# Fitting a nanobody to a charged surface of HMCES

How does a binder grip a surface where acids, bases and amides lie among a few hydrophobic side chains? Any polar group it buries gives up water and needs a partner in return. That is the problem at this site on human HMCES, the abasic site processing protein.

The target sequence: CGRTSCHLPRDVLTRACAYQDRRGQQRLPEWRDPDKYCPSYNKSPQSNSPVLLSRLHFEKDADSSERIIAPMRWGLVPSWFKESDPSKLQFNTTNCRSDTVMEKRSFKVPLGKGRRCVVLADGFYEWQRCQGTNQRQPYFIYFPQIKTEKSGSIGAADSPENWEKVWDNWRLLTMAGIFDCWEPPEGGDVLYSYTIITVDSCKGLSDIHHRMPAILDGEEAVSKWLDFGEVSTQEALKLIHPTENITFHAVSSVVNNSRNNTPECLAPV

The starting nanobody: EVQLVESGGRLVRTGGSLRLSCAASGFTFSTYAMGWFRQAPGKEREVVAAISWSGDITWHADFVKGRFTISRDNAKNTVYLQMNSLKPEDTAVYYCAAKSYQFYDSPKEYDYWGQGTQVTVSS

Folding the sequences together gives this model.
Amino acid sequence: CGRTSCHLPRDVLTRACAYQDRRGQQRLPEWRDPDKYCPSYNKSPQSNSPVLLSRLHFEKDADSSERIIAPMRWGLVPSWFKESDPSKLQFNTTNCRSDTVMEKRSFKVPLGKGRRCVVLADGFYEWQRCQGTNQRQPYFIYFPQIKTEKSGSIGAADSPENWEKVWDNWRLLTMAGIFDCWEPPEGGDVLYSYTIITVDSCKGLSDIHHRMPAILDGEEAVSKWLDFGEVSTQEALKLIHPTENITFHAVSSVVNNSRNNTPECLAPV
Amino acid sequence: EVQLVESGGRLVRTGGSLRLSCAASGFTFSTYAMGWFRQAPGKEREVVAAISWSGDITWHADFVKGRFTISRDNAKNTVYLQMNSLKPEDTAVYYCAAKSYQFYDSPKEYDYWGQGTQVTVSS
Repeated sequence: CGRTSCHLPRDVLTRACAYQDRRGQQRLPEWRDPDKYCPSYNKSPQSNSPVLLSRLHFEKDADSSERIIAPMRWGLVPSWFKESDPSKLQFNTTNCRSDTVMEKRSFKVPLGKGRRCVVLADGFYEWQRCQGTNQRQPYFIYFPQIKTEKSGSIGAADSPENWEKVWDNWRLLTMAGIFDCWEPPEGGDVLYSYTIITVDSCKGLSDIHHRMPAILDGEEAVSKWLDFGEVSTQEALKLIHPTENITFHAVSSVVNNSRNNTPECLAPV
Repeated sequence: EVQLVESGGRLVRTGGSLRLSCAASGFTFSTYAMGWFRQAPGKEREVVAAISWSGDITWHADFVKGRFTISRDNAKNTVYLQMNSLKPEDTAVYYCAAKSYQFYDSPKEYDYWGQGTQVTVSS
């Protein structure tokens, strides 16, 4: 998993993240660094995307079931990294395989600190390699959505008014992530960065790609993954598995160029 | 204290019409999506219709499309289900349910439920 869409305006995204805390109180996640949110249909590694994490990471004695939403850098930079430039990291931290997460220091250490996050997206892209050709067919992959009335199709987003109504009820994809906090050696702000945990693809996606992100399907899974105050690492890792509750459609090659940021990137072909 | 109170269920003849109401209190109604579900004896609870928090977007199950219409009045904290061309297979207990902002087709996603109102459609 190396490409996502996360294009919703901040207020629409925030409403899609409404949740209940452990006491049953309805809440919206509180933003940190909202100005770093860069919506796009075409997000790639090293860009910022919003993640959910427990308020307990920021506030002593906070209710660990309360959620913060913050943009973080895609591509985990370990807290022990010594260079001044994160692009000099000599290994790929875009994804973390679930079968080796406890063997890799870059992921084991922050996971042991409870640094679990939920990575938000409209959905993700994968490229299917067809046998007998060098061409790859991109697909947009997402949670099944209810077909709403008075909404346009995803590909018919010519009018901003109609387009926004299609997305007002969009179920955001929720992926299991691990984050870390890196203090640049020459000073400056702490860098928050994340990796997406991956698993073997479910049967429904296996013809497209052999790996998929670890998807947290439903509020119980999301709450348990986030709540490092009440849910141990061992229990949280039981949430990491493939899901069949996923759908997809083919998209045009417009998405191939990561500089293209238009609704055509995810429009069905 | 959150309360959802359905009303309007009764006995009607095939082809008749009925309007269900669900009065909400104890939460900010205008920030919740609302759904109508039904459950016949021995069957699972199933979604009938849903409406977004703003009222701009609705969904109706195929088995009621063209016959039932969901609507809401945020000033009265009430969601409605207008039921036309009723059939005996519409006989069920009807429930309203609430979820912050967005609606889903699965009952497990909804936070608050009413106690239900019985609709019986006679031949």

All structures and binding outcomes here are computed rather than measured. Numbering runs sequentially along each chain, with no antibody scheme. Each design makes substitutions in the reference, the best binder so far.

## D56G/I57K

In CDR2, D56 only grazes the target, while I57 rests against target T148 and K165. Should we expect D56G/I57K to leave binding intact, or change it?

It changes predicted binding greatly for the worse, so the reference stays. G56 has no steady contact, while K57 forms a salt bridge with target D168 and hydrogen bonds to the backbone of E164 and K165. These may not repay the cost of burying a charge, though the glycine could share the blame.

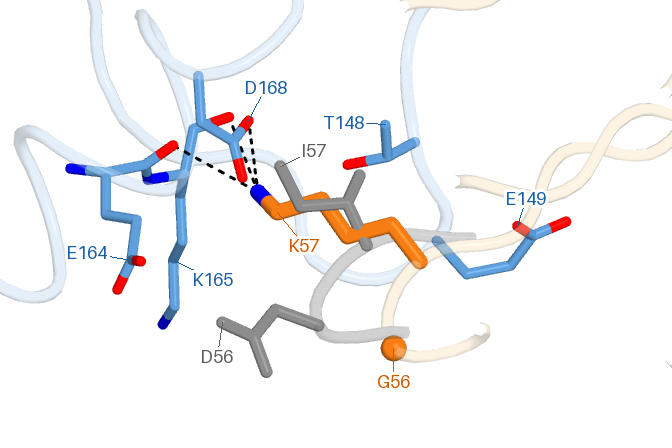
D56G/I57K near target T148, K165 and D168, with old side chains gray, new ones orange and target residues blue. In every panel, a dashed line is a polar contact in that particular model; the discussion ignores those that don't recur across predictions.

## D56G/D111K

The same glycine accompanies a substitution in CDR3, where D111 lies against target Q20 and hydrogen bonds to Q26. How would you characterise the impact on the bound state?

It is predicted to be destabilised, and the design is dropped. K111 bonds to target Q20 and the G24 backbone instead of Q26, and binder T58 loses a hydrogen bond to target E149. Either the charge reversal or a more flexible CDR2 could be responsible.

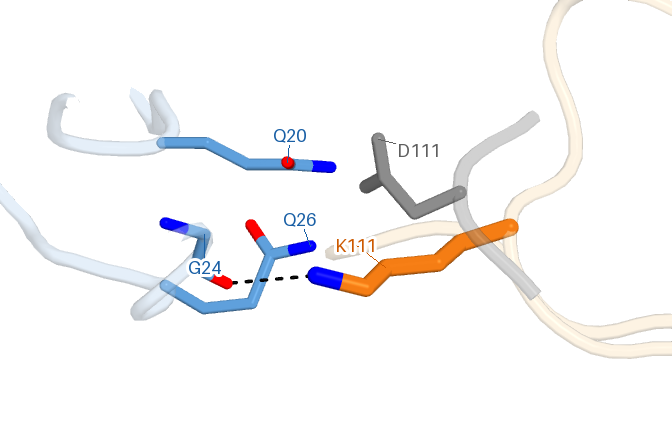
D111K with target Q20, G24 and Q26.

## W59E

W59 in CDR2 sits against target I146. Would W59E be preferred over the reference for engaging the target?

No, the reference is predicted to bind far better. The nanobody adopts a different pose, with E59 just brushing target R105 and V109. This lone substitution suggests that the hydrophobic contact at I146 helps position the binder, a job that suits a carboxylate poorly.

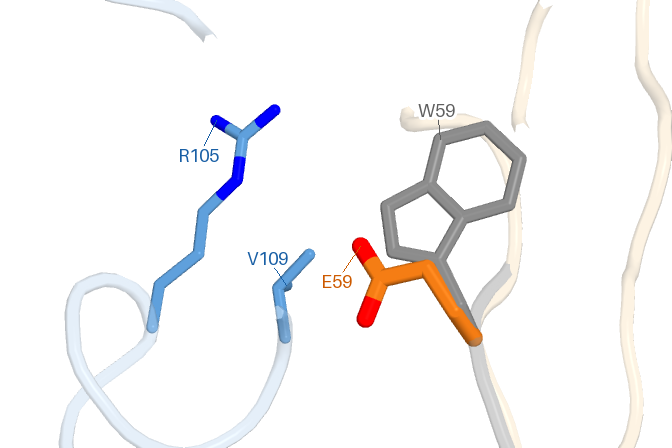
W59E near target R105 and V109, with the old binder laid onto the new pose.

## D56G/D111H

Here D56 loses its lightly engaged side chain, and histidine replaces D111 beside target Q20 and Q26. Tighter or looser binding?

Probably looser, by prediction, so the reference stands. H111 hydrogen bonds to target Q20 but not Q26, and binder T58 loses its backbone and side-chain bonds to target E149. Those losses may outweigh the gain.

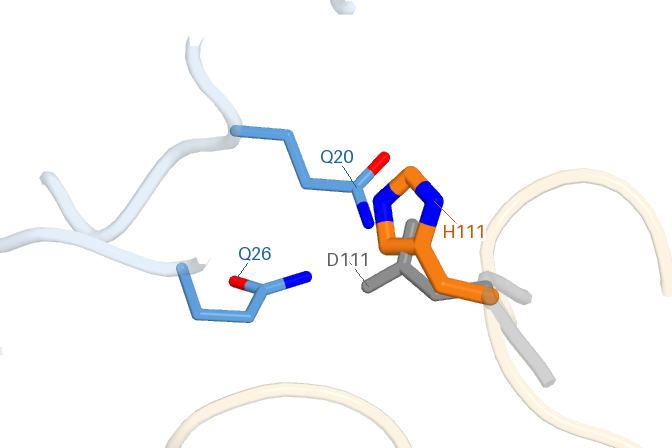
D111H with target Q20 and Q26.

## D56G/Q102H

Q102 in CDR3 nestles against target A16 and N169 and hydrogen bonds to the W170 backbone. What do you predict for complex formation when Q102H joins D56G?

It is predicted to be strongly disfavoured, and neither substitution is kept. H102 retains the packing but bonds to the backbone of target D168 instead. A rigid ring may be unable to reproduce glutamine's geometry, although its effect is not separated from the glycine's.

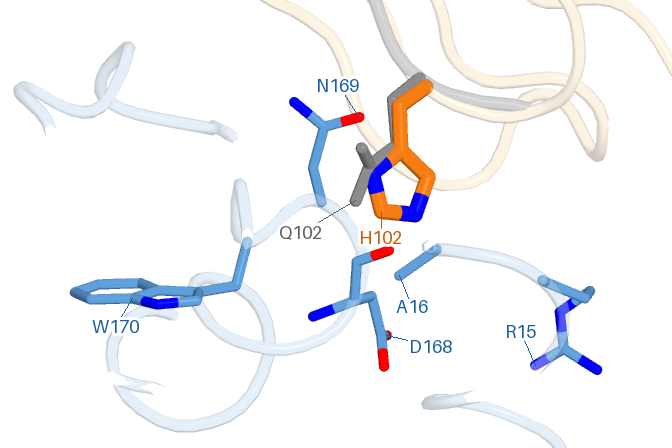
Q102H among target A16, D168, N169 and W170.

## D105E/S106R

Further along CDR3, D105 touches target I146 and S106 has no steady partner. Should we expect D105E/S106R to preserve binding, or change it?

It changes predicted binding for the better, and this design becomes the reference. E105 only skims target I146, while R106 forms a salt bridge with D217 despite lying near the target's positive R171. The new charge pair is a plausible cause, but neither substitution is tested alone.

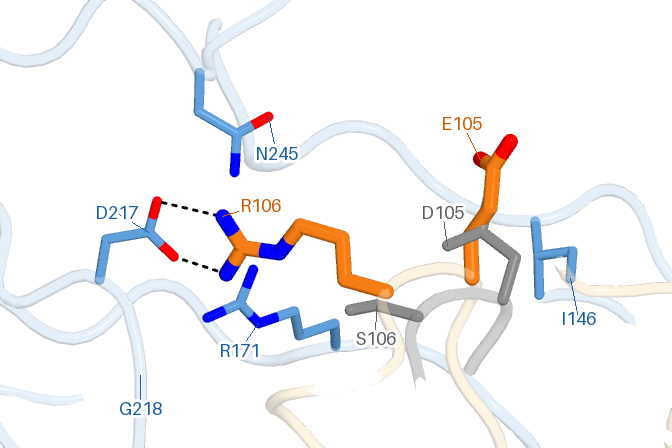
D105E/S106R near target I146, R171 and D217.

## W59Y/F103M/D111N

W59 now contacts target I146 and K147, F103 lies against target I146 and N169, and D111 still meets target Q20 and Q26. What does W59Y/F103M/D111N do to the bound state?

The modelled bound state is stabilised, and all three carry forward. Y59 keeps a ring on target I146, M103 preserves the packing and backbone bond with N169, and N111 stays against Q20. Binder D56 also gains a salt bridge to target K165. Slimmer side chains may let the loops settle better, though none can take individual credit.

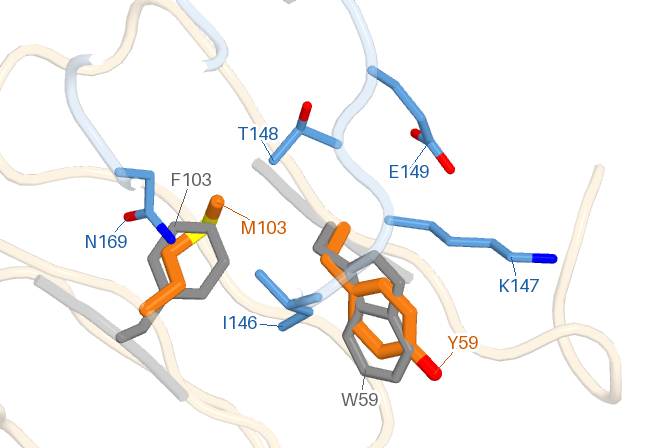
W59Y and F103M near target I146, K147 and N169.

## S54H/D56G

In CDR2, S54 has no lasting contact, while D56 pairs with target K165 and bonds backbone to backbone with S151. Would S54H/D56G be preferred over the reference?

No, predicted binding is about the same, and the reference remains. G56 gives up those contacts, but H54 hydrogen bonds to target E164 and D168, so gains and losses may cancel.

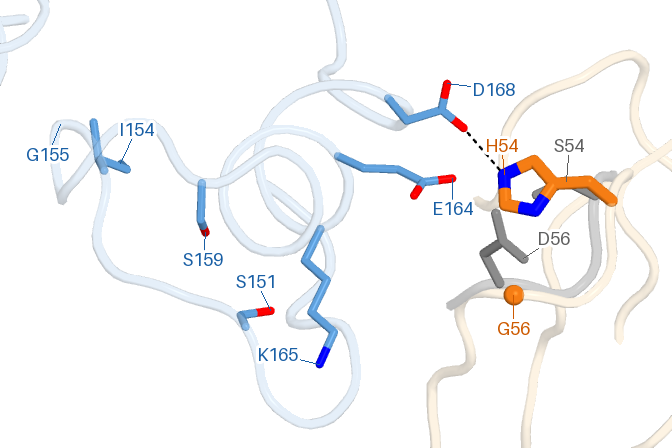
S54H/D56G near target S151, E164, K165 and D168.

## I57D/R106Y/Y112T

I57 lies among target T148, E149, K165 and N169. In CDR3, R106 pairs with target D217 and Y112 bonds to target Q20. Tighter or looser after I57D/R106Y/Y112T?

Looser, the prediction says, so the design is set aside. D57 hydrogen bonds to target T148 and the backbone of E149 and K150, and T112 keeps the Q20 bond, but Y106 hardly reaches the target. The lost D217 salt bridge and another charge at position 57 are both plausible costs.

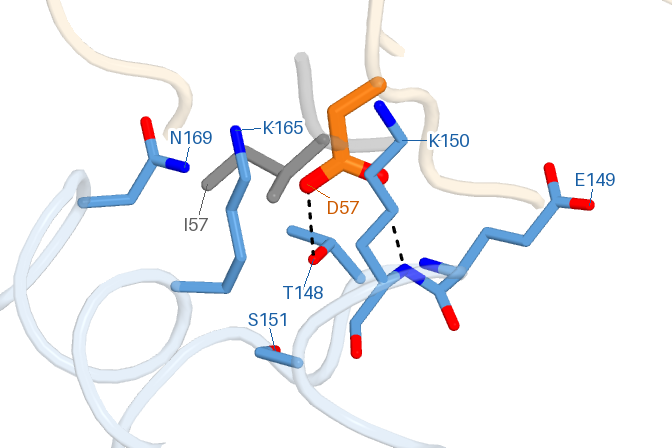
I57D near target T148, E149, K150 and K165.

## S54H/D56G/S100P/K108S

The CDR2 pair returns with substitutions in CDR3, where S100 hydrogen bonds to target Q26 and K108 has no steady partner. Can you predict the effect on complex formation?

It is predicted to be disfavoured, leaving the reference in place. P100 touches target Q26 without the hydrogen bond, H54 bonds to D168 alone, and G56 and S108 make no lasting contact. Perhaps histidine now compensates less fully for the missing D56.

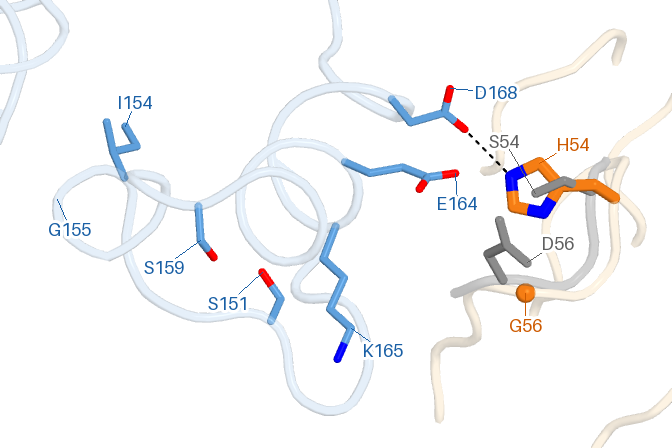
S54H and D56G with target S151, K165 and D168.

## S54H/S100P/M103I

S54 is unengaged, S100 bonds to target Q26, and M103 rests on target N169. Should we expect S54H/S100P/M103I to leave binding intact?

No, predicted binding worsens, and the reference is retained. H54 finds no partner, P100 touches target A18, and I103 meets I146 and T148, keeping its backbone bond to N169 but not the packing. Binder D56 loses its salt bridge and lies near the target's negative D168. Branched isoleucine may fit less well, though it is not tested alone.

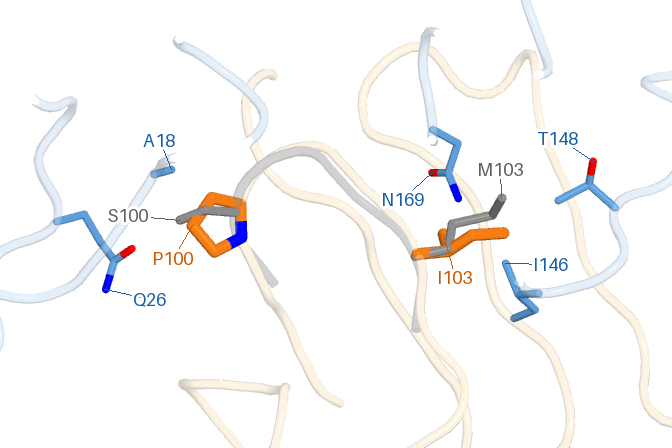
S100P and M103I near target A18, Q26, I146 and N169.

## T28D/K99R/S100P/K108S

T28 in CDR1 and K99 and K108 in CDR3 make no steady target contact, while S100 bonds to target Q26. How would you characterise the bound state after T28D/K99R/S100P/K108S?

It is predicted to be stabilised, making this the new reference. P100 lies against both target A18 and Q26, while the other three remain unengaged. Proline may stiffen the loop usefully, but it also appears in poorer designs, so the contacts do not fully explain the gain.

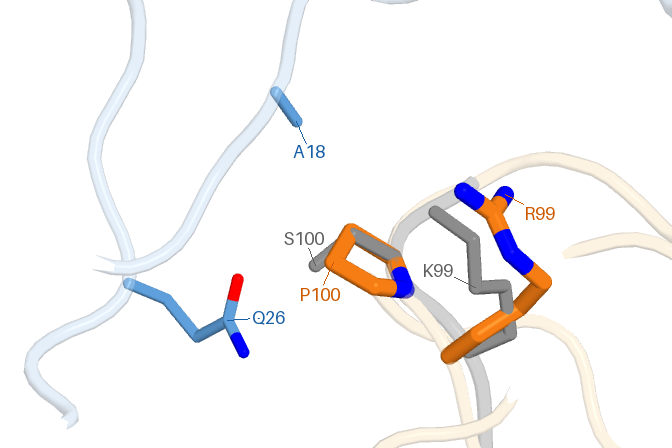
K99R and S100P with target A18 and Q26.

## W53Y/E109Y

W53 in CDR2 leans on target R15. E109 in CDR3 forms a salt bridge with target R171, close to D217. Would W53Y/E109Y be preferred for engaging the target?

No, the reference is expected to bind far better. Y53 leaves target R15 and bonds to D168, while Y109 touches and hydrogen bonds to R171. Binder G55 and D56 also lose their backbone bonds to target S151. The tyrosines' hydrogen bonds seem a poor trade for these contacts and the charge pair.

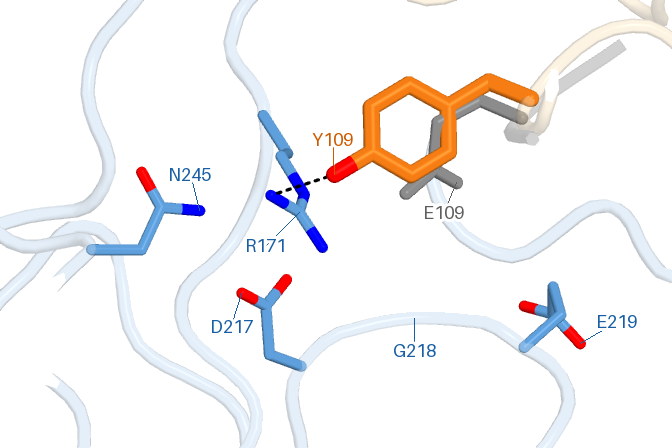
E109Y near target R171, D217 and E219.

## Y32E

Y32 in CDR1 both lies against target Q26 and hydrogen bonds to it. Tighter or looser after Y32E?

Neither, really, as computed, so Y32 stays. E32 keeps a hydrogen bond to target Q26, and binder Y112 picks up contact with Q26 and G24, which may make up for the missing ring.

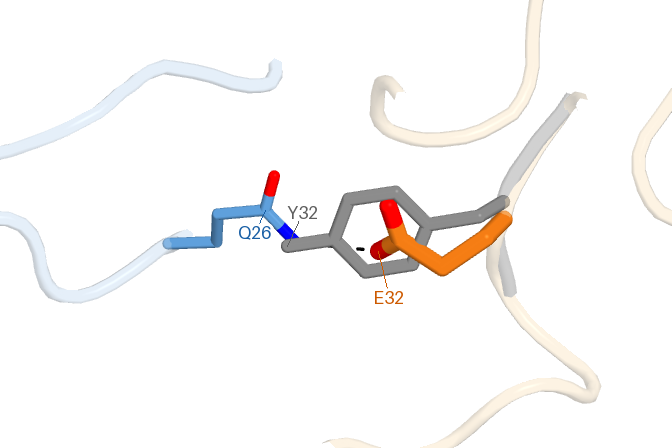
Y32E beside target Q26.

## What the predictions favour

The best design combines T28D/W59Y/K99R/S100P/F103M/D105E/S106R/K108S/D111N. It is predicted to bind far better than the start, with a confidently modelled interface.

Its sequence: EVQLVESGGRLVRTGGSLRLSCAASGFDFSTYAMGWFRQAPGKEREVVAAISWSGDITYHADFVKGRFTISRDNAKNTVYLQMNSLKPEDTAVYYCAARPYQMYERPSEYNYWGQGTQVTVSS

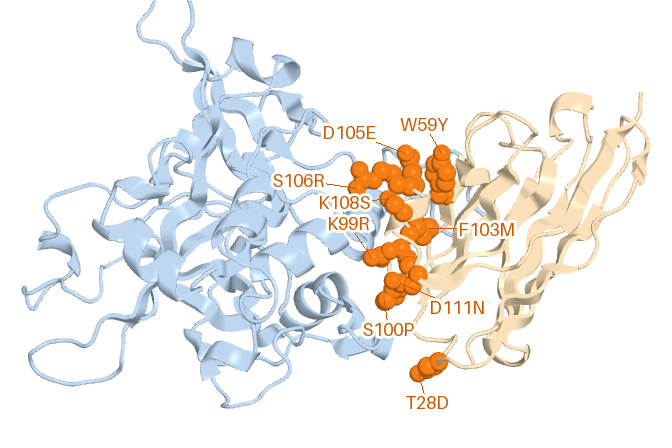
The final complex, with the target pale blue, the binder pale orange and side chains that differ from the start as orange spheres.

In CDR2, the predictions favour an aromatic ring at 59 against target I146, hydrophobic I57 beside target T148 and K165, and W53 on target R15. Binder G55, D56, T58 and framework H60 fasten the target's loop through hydrogen bonds to S151 and E149.

In CDR3, they favour Q102 reaching the target's W170 backbone, flexible M103 against I146 and N169, and complementary charges, with R106 facing target D217 and E109 facing target R171. Neutral N111 suits the target's glutamines, while P100 appears in an improved design only alongside T28D/K99R/K108S. Most of these preferences are inferred from combined substitutions.

Position 32 tolerates glutamate, but the same residue at 59 is the clearest thing to avoid. The predictions also caution against charges at 57, histidine at 102, lysine at 111, and trading the CDR3 salt bridges for tyrosines.